The nanobody covered a patch of strands on the Eubacterium phosphocarrier protein HPr, along with neighboring loops and the side of a helix. All structures here were computer-generated, and effects on binding were predicted from those models rather than measured.

Target sequence: MIQIDHIISCIDGLHARPAAELANIASEYAIEVYINKDGKIANIKNITEVVGLCAKYGQKISILINGDNEKKSLKTIKKYIEEKL

Starting nanobody: QWQLVESGGGLVQAGGSLRLSCTASGFTKSTYIMGWYRQTAGNEREWVAAIFPGGLTDYADSVKGRFTISRDNAKNTVYLQMNSLKPEDTAVYYCAAKDKNVYGSFGDADYWGQGTPVTVSS

Predicted starting complex, target first:
């Protein structure tokens, strides 16, 4: 299981478009991914849960990755988060 | 009925340690994310720690390195080991549970305990 900590740098926060793009990325791997914002936890593959975190600019999130492909997916997920969030 | 019961709270001097316990009844323990929250009077509940199915843990920055969350699945119990306690850790501590497969996208945890008070004196 892998954990990424990230402070949101996108001014619009973790809204519907990045939530959908992350769900698409995670669906390419045999993994479970959770996003934790201060104890509110969403399954990345459920776009409604992710948007419901209301994660905004400047707030910290943790991304938790578990599964057989976690190392392969880590590079792609981390790159997306660092470049787009 | 479904209940979370906290115990282990009390009065302790700064620098001391306490171990909180949370026992869940009526749950399938393998599917729940469990966590601890705390609250002081007049403030919102603050997240402290979480433990996931599969054993990964996460902590608020204010407690990282001092608090440890753990789970005993045989006892359906989650623990919070609190070391190097500070007066700022004084709060009512609540145990919470969320089914990893069934969580409302805009909601909090599915289940909450009634809380166990912790007082850290200087």
């Amino acid at each position: 299981m892998i954990q990424i900590d990230h402070i949101i740098s996108c001014i619009d926060g973790l809204h519907a478009r990045p939530a959908a793009e992350l769900a698409n990325i995670a669906s390419e791997y045999a993994i479970e991914v959770y996003i934790n914002k201060d104890g509110k936890i969403a399954n990345i593959k459920n776009i409604t849960e992710v948007v419901g975190l209301c994660a905004k600019y400047g707030q910290k999130i943790s991304i938790l990755i578990n599964g057989d492909n976690e190392k392969k997916s880590l590079k792609t997920i981390k790159k997306y988060i660092e470049e787009k969030l | 009925q479904w209940q979370l019961v906290e115990s282990g709270g009390g009065l302790v001097q700064a620098g001391g340690s306490l171990r909180l316990s949370c026992t869940a009844s009526g749950f399938t323990k393998s599917t729940y994310i469990m966590g601890w929250y705390r609250q002081t009077a007049g403030n919102e509940r603050e997240w402290v720690a979480a433990i996931f199915p599969g054993g990964l843990t996460d902590y608020a920055d204010s407690v990282k390195g001092r608090f440890t969350i753990s789970r005993d699945n045989a006892k359906n119990t989650v623990y919070l080991q609190m070391n190097s306690l500070k007066p700022e850790d004084t709060a009512v501590y609540y145990c919470a549970a969320k089914d990893k497969n069934v969580y409302g996208s805009f909601g909090d945890a599915d289940y909450w305990g009634q809380g166990t008070p912790v007082t850290v004196s200087s």

Numbering is sequential along each chain and follows no antibody scheme. At the start, the binder's I33, F52 and L56 covered a hydrophobic surface formed by target M1, Y34, I41 and L64. Its framework residues Y37 and W47 met the loop around target G39, while CDR3 reached the helix bearing target E49. Each variant was compared with its parent sequence, the best design up to that point.

## Variant 1: K98R/Y103R

In CDR3, K98 had grazed target I41 and Y103 had grazed target E49. The K98R/Y103R variant's predicted affinity for the target was maintained. R98 formed a salt bridge with target E49 and a hydrogen bond to the backbone of target I41, while R103 made only glancing contacts. The cost of desolvating these charges may have offset the new bonds. Neither mutation was kept.

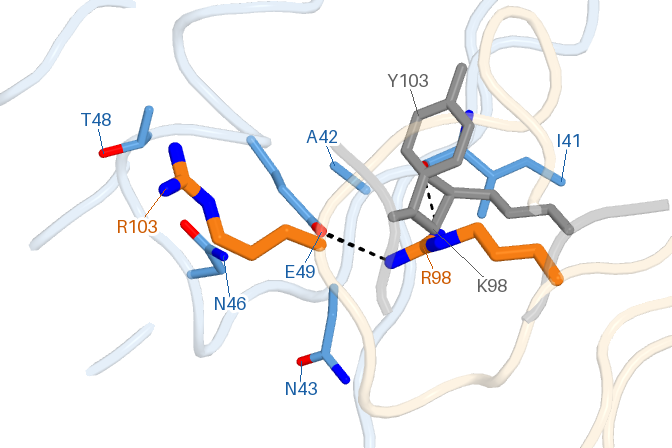
K98R/Y103R near target I41, N46 and E49, with old side chains in gray, new ones in orange and target residues in blue. Dashes in these pictures mark polar contacts in a single prediction; the text follows the consensus of the predictions, so the two can differ.

## Variant 2: F106G

F106 in CDR3 had rested against T48 and G52 of the target helix. Given F106G, the variant was expected to surpass the parent sequence in binding HPr. G106 only skimmed the target, but binder K98 now formed a salt bridge with target E49. Removing the ring probably let the loop settle more comfortably beside the helix. F106G was carried forward.

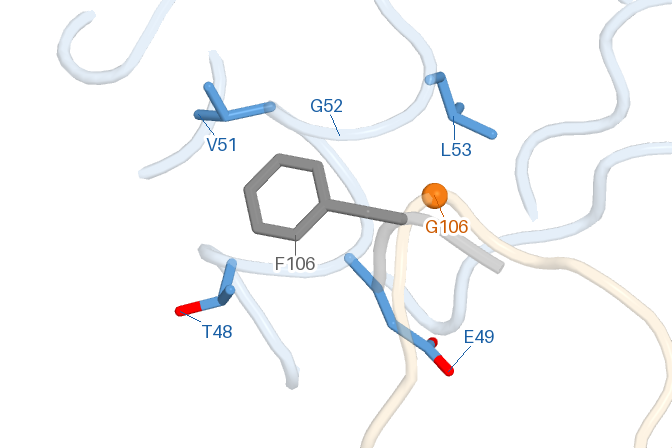
F106G beside target T48, E49, G52 and L53.

## Variant 3: K98G/G106P

These CDR3 mutations replaced the lysine paired with target E49 and the glycine skimming the helix. After K98G/G106P, the binder was predicted to hold the target far more loosely than the parent sequence did. No reliable binding pose emerged. Losing the charge pair, stiffening the loop with proline, or both could have been responsible.

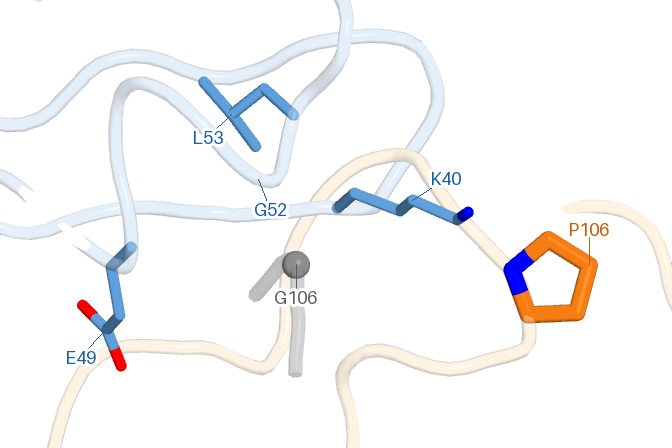
G106P, laid onto the parent's pose, near target K40, E49, G52 and L53.

## Variant 4: G54V/G55Y

Both CDR2 glycines had brushed target M1, and G54 also brushed target N66. The G54V/G55Y variant's computed affinity decreased. V54 packed against target N66, but Y55 found no stable partner, and binder I33 lost the packing it had in the parent against target Y34. Larger residues may have distorted a turn that relied on glycine's flexibility.

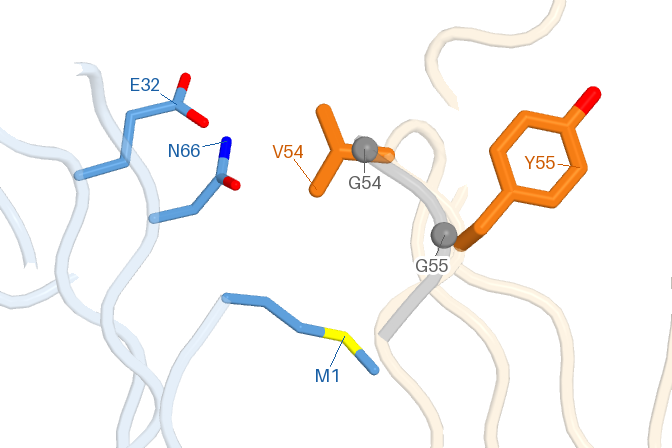
G54V/G55Y with target M1, E32 and N66.

## Variant 5: I33L/L56F

I33 in CDR1 had packed against target Y34 and I41, and L56 in CDR2 against target M1 and L64. Given I33L/L56F, the variant was expected to fall short of the parent sequence in binding. It could not be placed on HPr with confidence. Both mutations preserved hydrophobicity, suggesting a problem of shape at one or both positions.

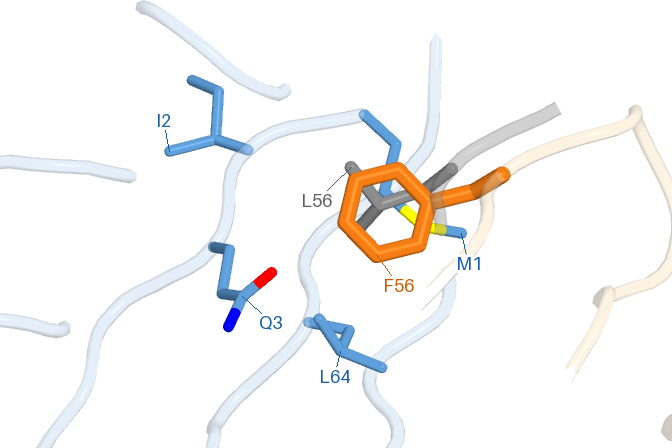
L56F near target M1, I2, Q3 and L64.

## Variant 6: F52V/L56F

In CDR2, F52 had covered target Y34, I41 and L64, next to L56 on target M1 and L64. After F52V/L56F, the modelled hold on HPr was much looser than the parent's. The pose was again uncertain. Valine probably could not fill the space left by the F52 ring, although its effect was not separated from that of L56F.

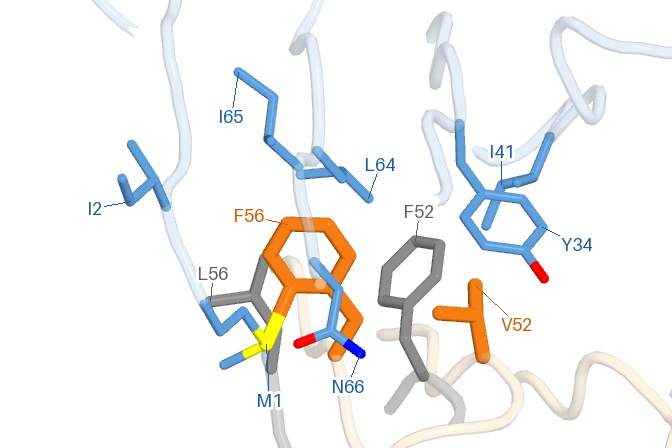
F52V/L56F with target M1, Y34, I41 and L64.

## Variant 7: L56Y

Here only the CDR2 leucine lying on target M1 and L64 changed. The L56Y variant's predicted affinity fell. Y56 kept those contacts and added a hydrogen bond to target Q3. However, binder D58 lost its hydrogen bond to target S62, and binder I33 no longer packed against target Y34. Making room for the ring apparently disturbed the surrounding interface.

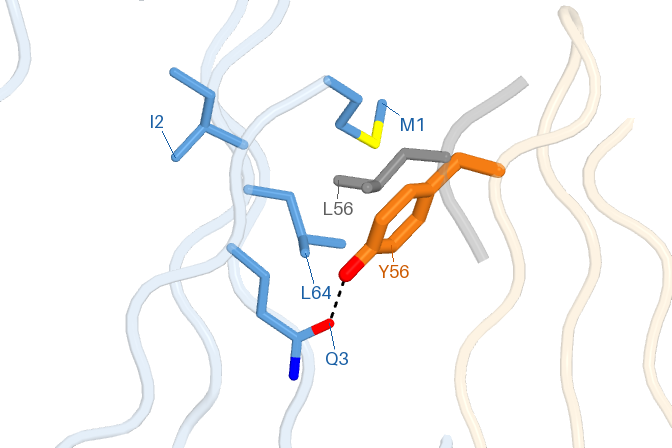
L56Y beside target M1, I2, Q3 and L64.

## Variant 8: P53L/G107L

P53 in CDR2 had lightly touched target M1, Y34 and N66, while G107 in CDR3 shared a backbone-to-backbone hydrogen bond with target I41. Given P53L/G107L, binding was expected to fall far short of the parent's. Modelling yielded no dependable pose. A side chain at 107 may have obstructed the backbone pairing, and losing the proline may have reshaped CDR2.

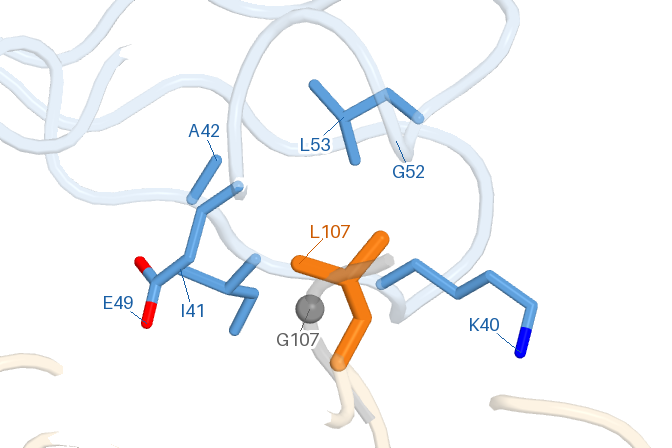
G107L near target K40, I41, E49 and L53.

## Variant 9: G54L

G54 in CDR2 had made faint contact with target M1 and N66. After G54L, the binder was predicted to grip HPr more loosely than the parent sequence did. L54 scarcely reached target N66. Binder F52 gained packing against target M1, but binder I33 and W47 lost theirs against target Y34 and N36, respectively. Bulk here seemed to shift the binder for little return.

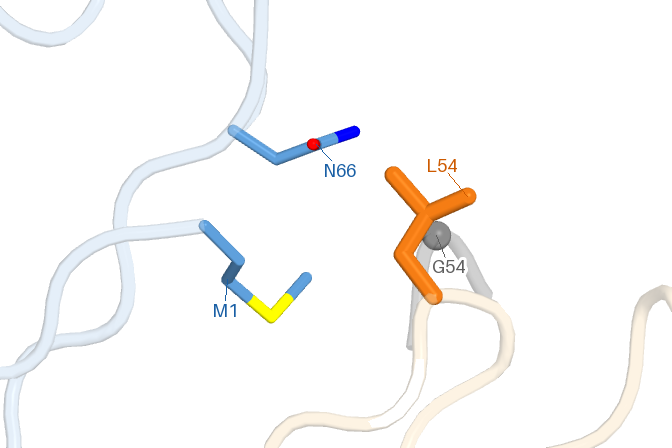
G54L with target M1 and N66.

## Variant 10: G54S/K98Q

This variant changed the same CDR2 glycine near target M1 and N66, plus the CDR3 lysine paired with target E49. The G54S/K98Q variant's modelled affinity decreased. S54 packed against target M1, but Q98 only grazed target G39 and I41. The salt bridge to target E49 disappeared, as did one between binder K100 and target E32. These losses were a plausible cause, though the serine may have contributed.

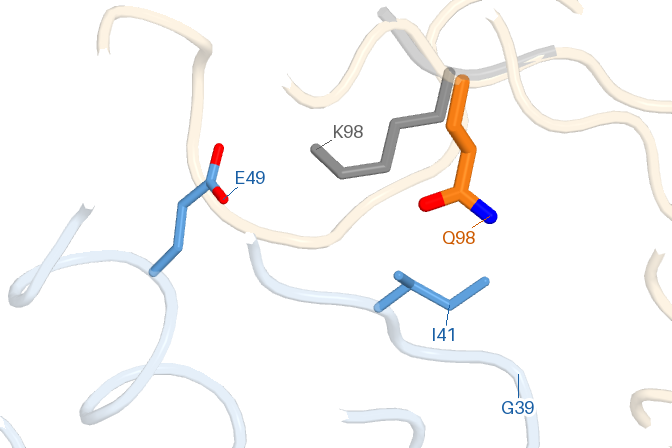
K98Q near target G39, I41 and E49.

## Variant 11: D58R

D58 in CDR2 had hydrogen-bonded to Q3, N36 and S62 on the target strands. Given D58R, the variant was expected to bind far less well than the parent sequence. Its position on HPr was unresolved. Arginine, a long hydrogen-bond donor, probably could not replace a compact acceptor within this polar cluster.

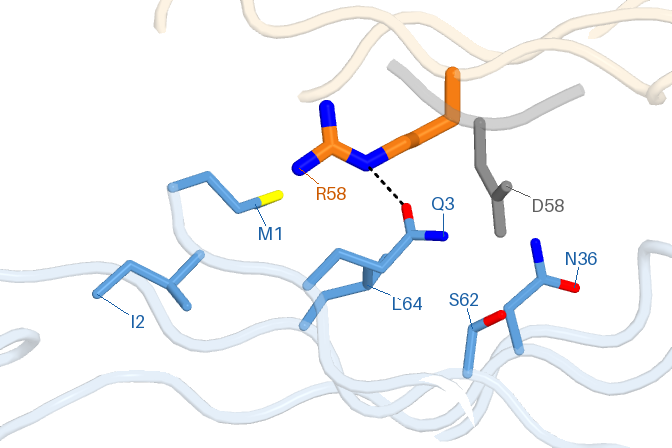
D58R among target Q3, N36, S62 and L64.

## Variant 12: K98G

This mutation removed only the CDR3 side chain that bridged to target E49. After K98G, the computed hold on the target was far looser than the parent's. No trustworthy pose was found, so K98G was damaging even without G106P. Together with the arginine and glutamine variants, this suggested that positive charge mattered here, although glycine may also have destabilized the loop's base.

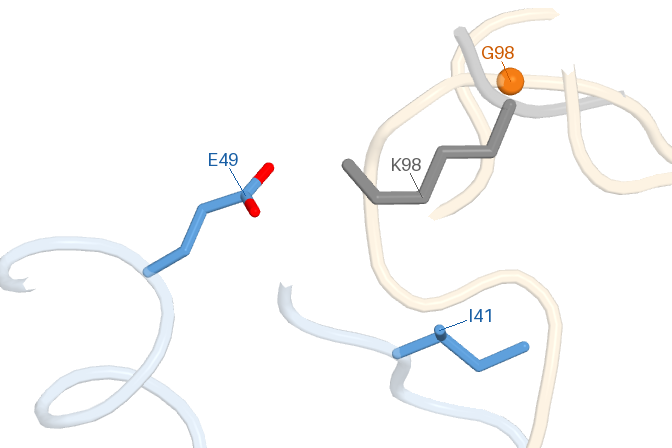
K98G, superimposed on the parent's pose, with target I41 and E49.

## Variant 13: K100P/G104S

In CDR3, K100 had formed a salt bridge with target E32, packed against target Y34 and hydrogen-bonded through its backbone to target N43. G104 had just reached target E49. The K100P/G104S variant's predicted affinity increased.

P100 gave up the salt bridge but kept the other contacts. S104 hydrogen-bonded to target E49 through both backbone and side chain, and binder N101 gained a hydrogen bond to target K45. Binder F52 and L56 added packing against target M1 and Q3, respectively, while binder I33 lost its packing against target Y34. Proline may have preorganized the loop while serine anchored it, but neither was tested alone. Both were carried forward.

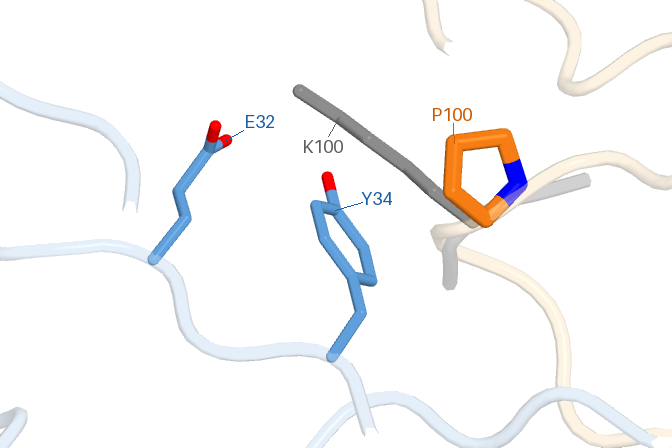
K100P beside target E32 and Y34.

## Variant 14: N101E

N101 in CDR3 had packed against and hydrogen-bonded to target K45. Given N101E, the variant was expected to roughly equal the parent sequence in binding. E101 formed a salt bridge with target K45 but also sat close to target E32, so attraction and repulsion may have cancelled. The asparagine was retained.

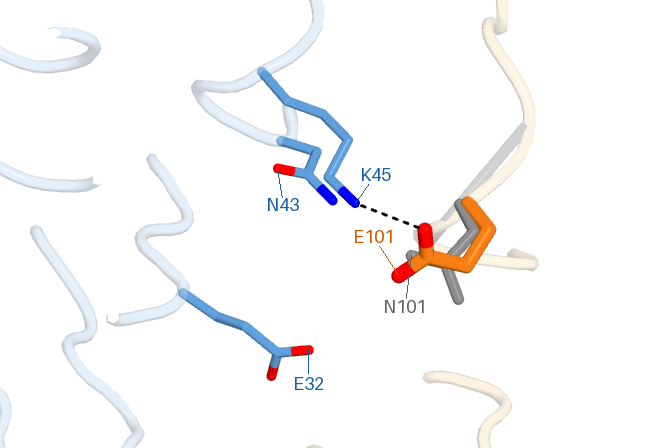
N101E with target E32, N43 and K45.

## Variant 15: K29F

K29 in CDR1 had made no consistent contact with HPr. After K29F, the binder was predicted to hold the target more tightly than the parent sequence did. F29 also lacked a steady partner, though binder L56 gained packing against target I2. The contacts did not clearly explain the result, which may have been indirect. K29F was carried forward.

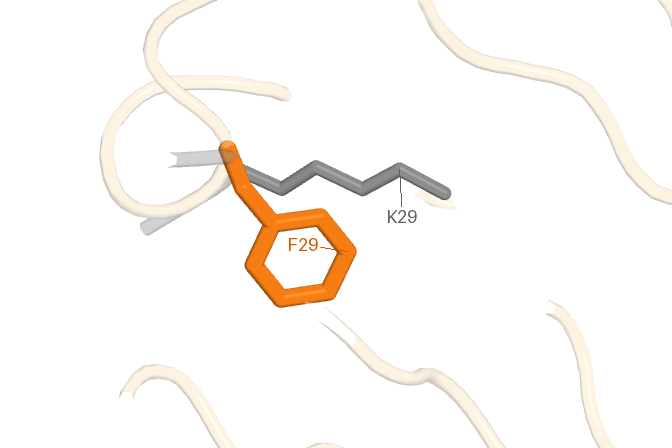
K29F, with no target residue close enough to be drawn.

## Variant 16: G107W

G107 in CDR3 had paired its backbone with that of target I41. The G107W variant's computed affinity dropped sharply. W107 packed against target K40, T48, E49 and G52 and hydrogen-bonded to the target G52 backbone, but the pairing with target I41 was gone. Binder S104 also lost its backbone bond to target E49, and binder Y37 and L56 lost packing against target G39 and I2, respectively. The large ring probably acted as a wedge, and the glycine was retained.

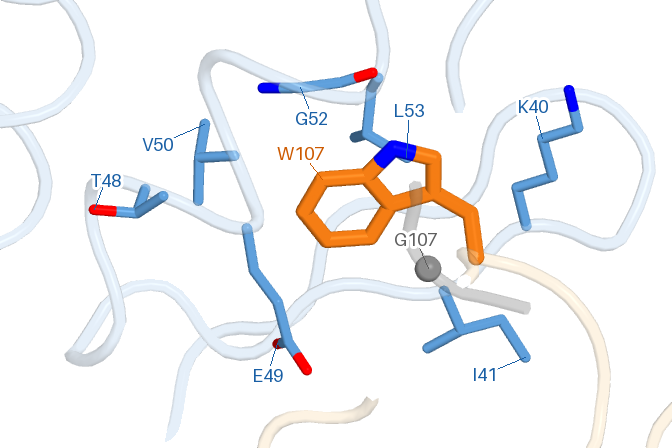
G107W near target K40, I41, T48, E49 and G52.

## What the predictions favor

The best design overall carried K29F/K100P/G104S/F106G. It had a confidently modelled interface and was predicted to bind far better than the starting nanobody.

Final sequence: QWQLVESGGGLVQAGGSLRLSCTASGFTFSTYIMGWYRQTAGNEREWVAAIFPGGLTDYADSVKGRFTISRDNAKNTVYLQMNSLKPEDTAVYYCAAKDPNVYSSGGDADYWGQGTPVTVSS

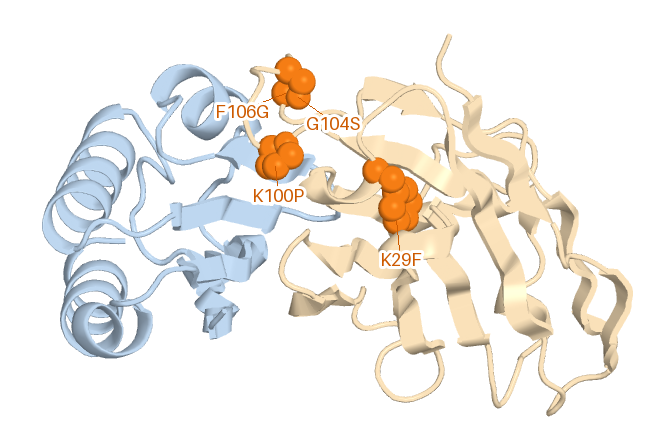
The final complex, with the target in pale blue, the binder in pale orange and side chains that differ from the start as orange spheres.

Over the target strands, the predictions favored a closely fitted hydrophobic group of binder I33, F52 and L56, beside a short acidic D58 bonding to target Q3, N36 and S62. Binder Y37 and W47 on the target loop, and salt bridges from binder D61, K64 and D108 to target K60, D5 and K40, respectively, also featured in the interface but were never varied.

In CDR3, they favored a positive residue at 98 facing target E49, proline at 100 together with serine at 104, and glycines at 106 and 107. Away from the interface, phenylalanine was preferred to lysine at binder position 29, for unclear reasons.

The predictions argued against bulk at binder positions 54, 106 and 107, aromatic rings at 56, charge reversal at 58 and loss of charge at 98. Larger side chains that made new contacts at the expense of existing ones tended to weaken predicted binding.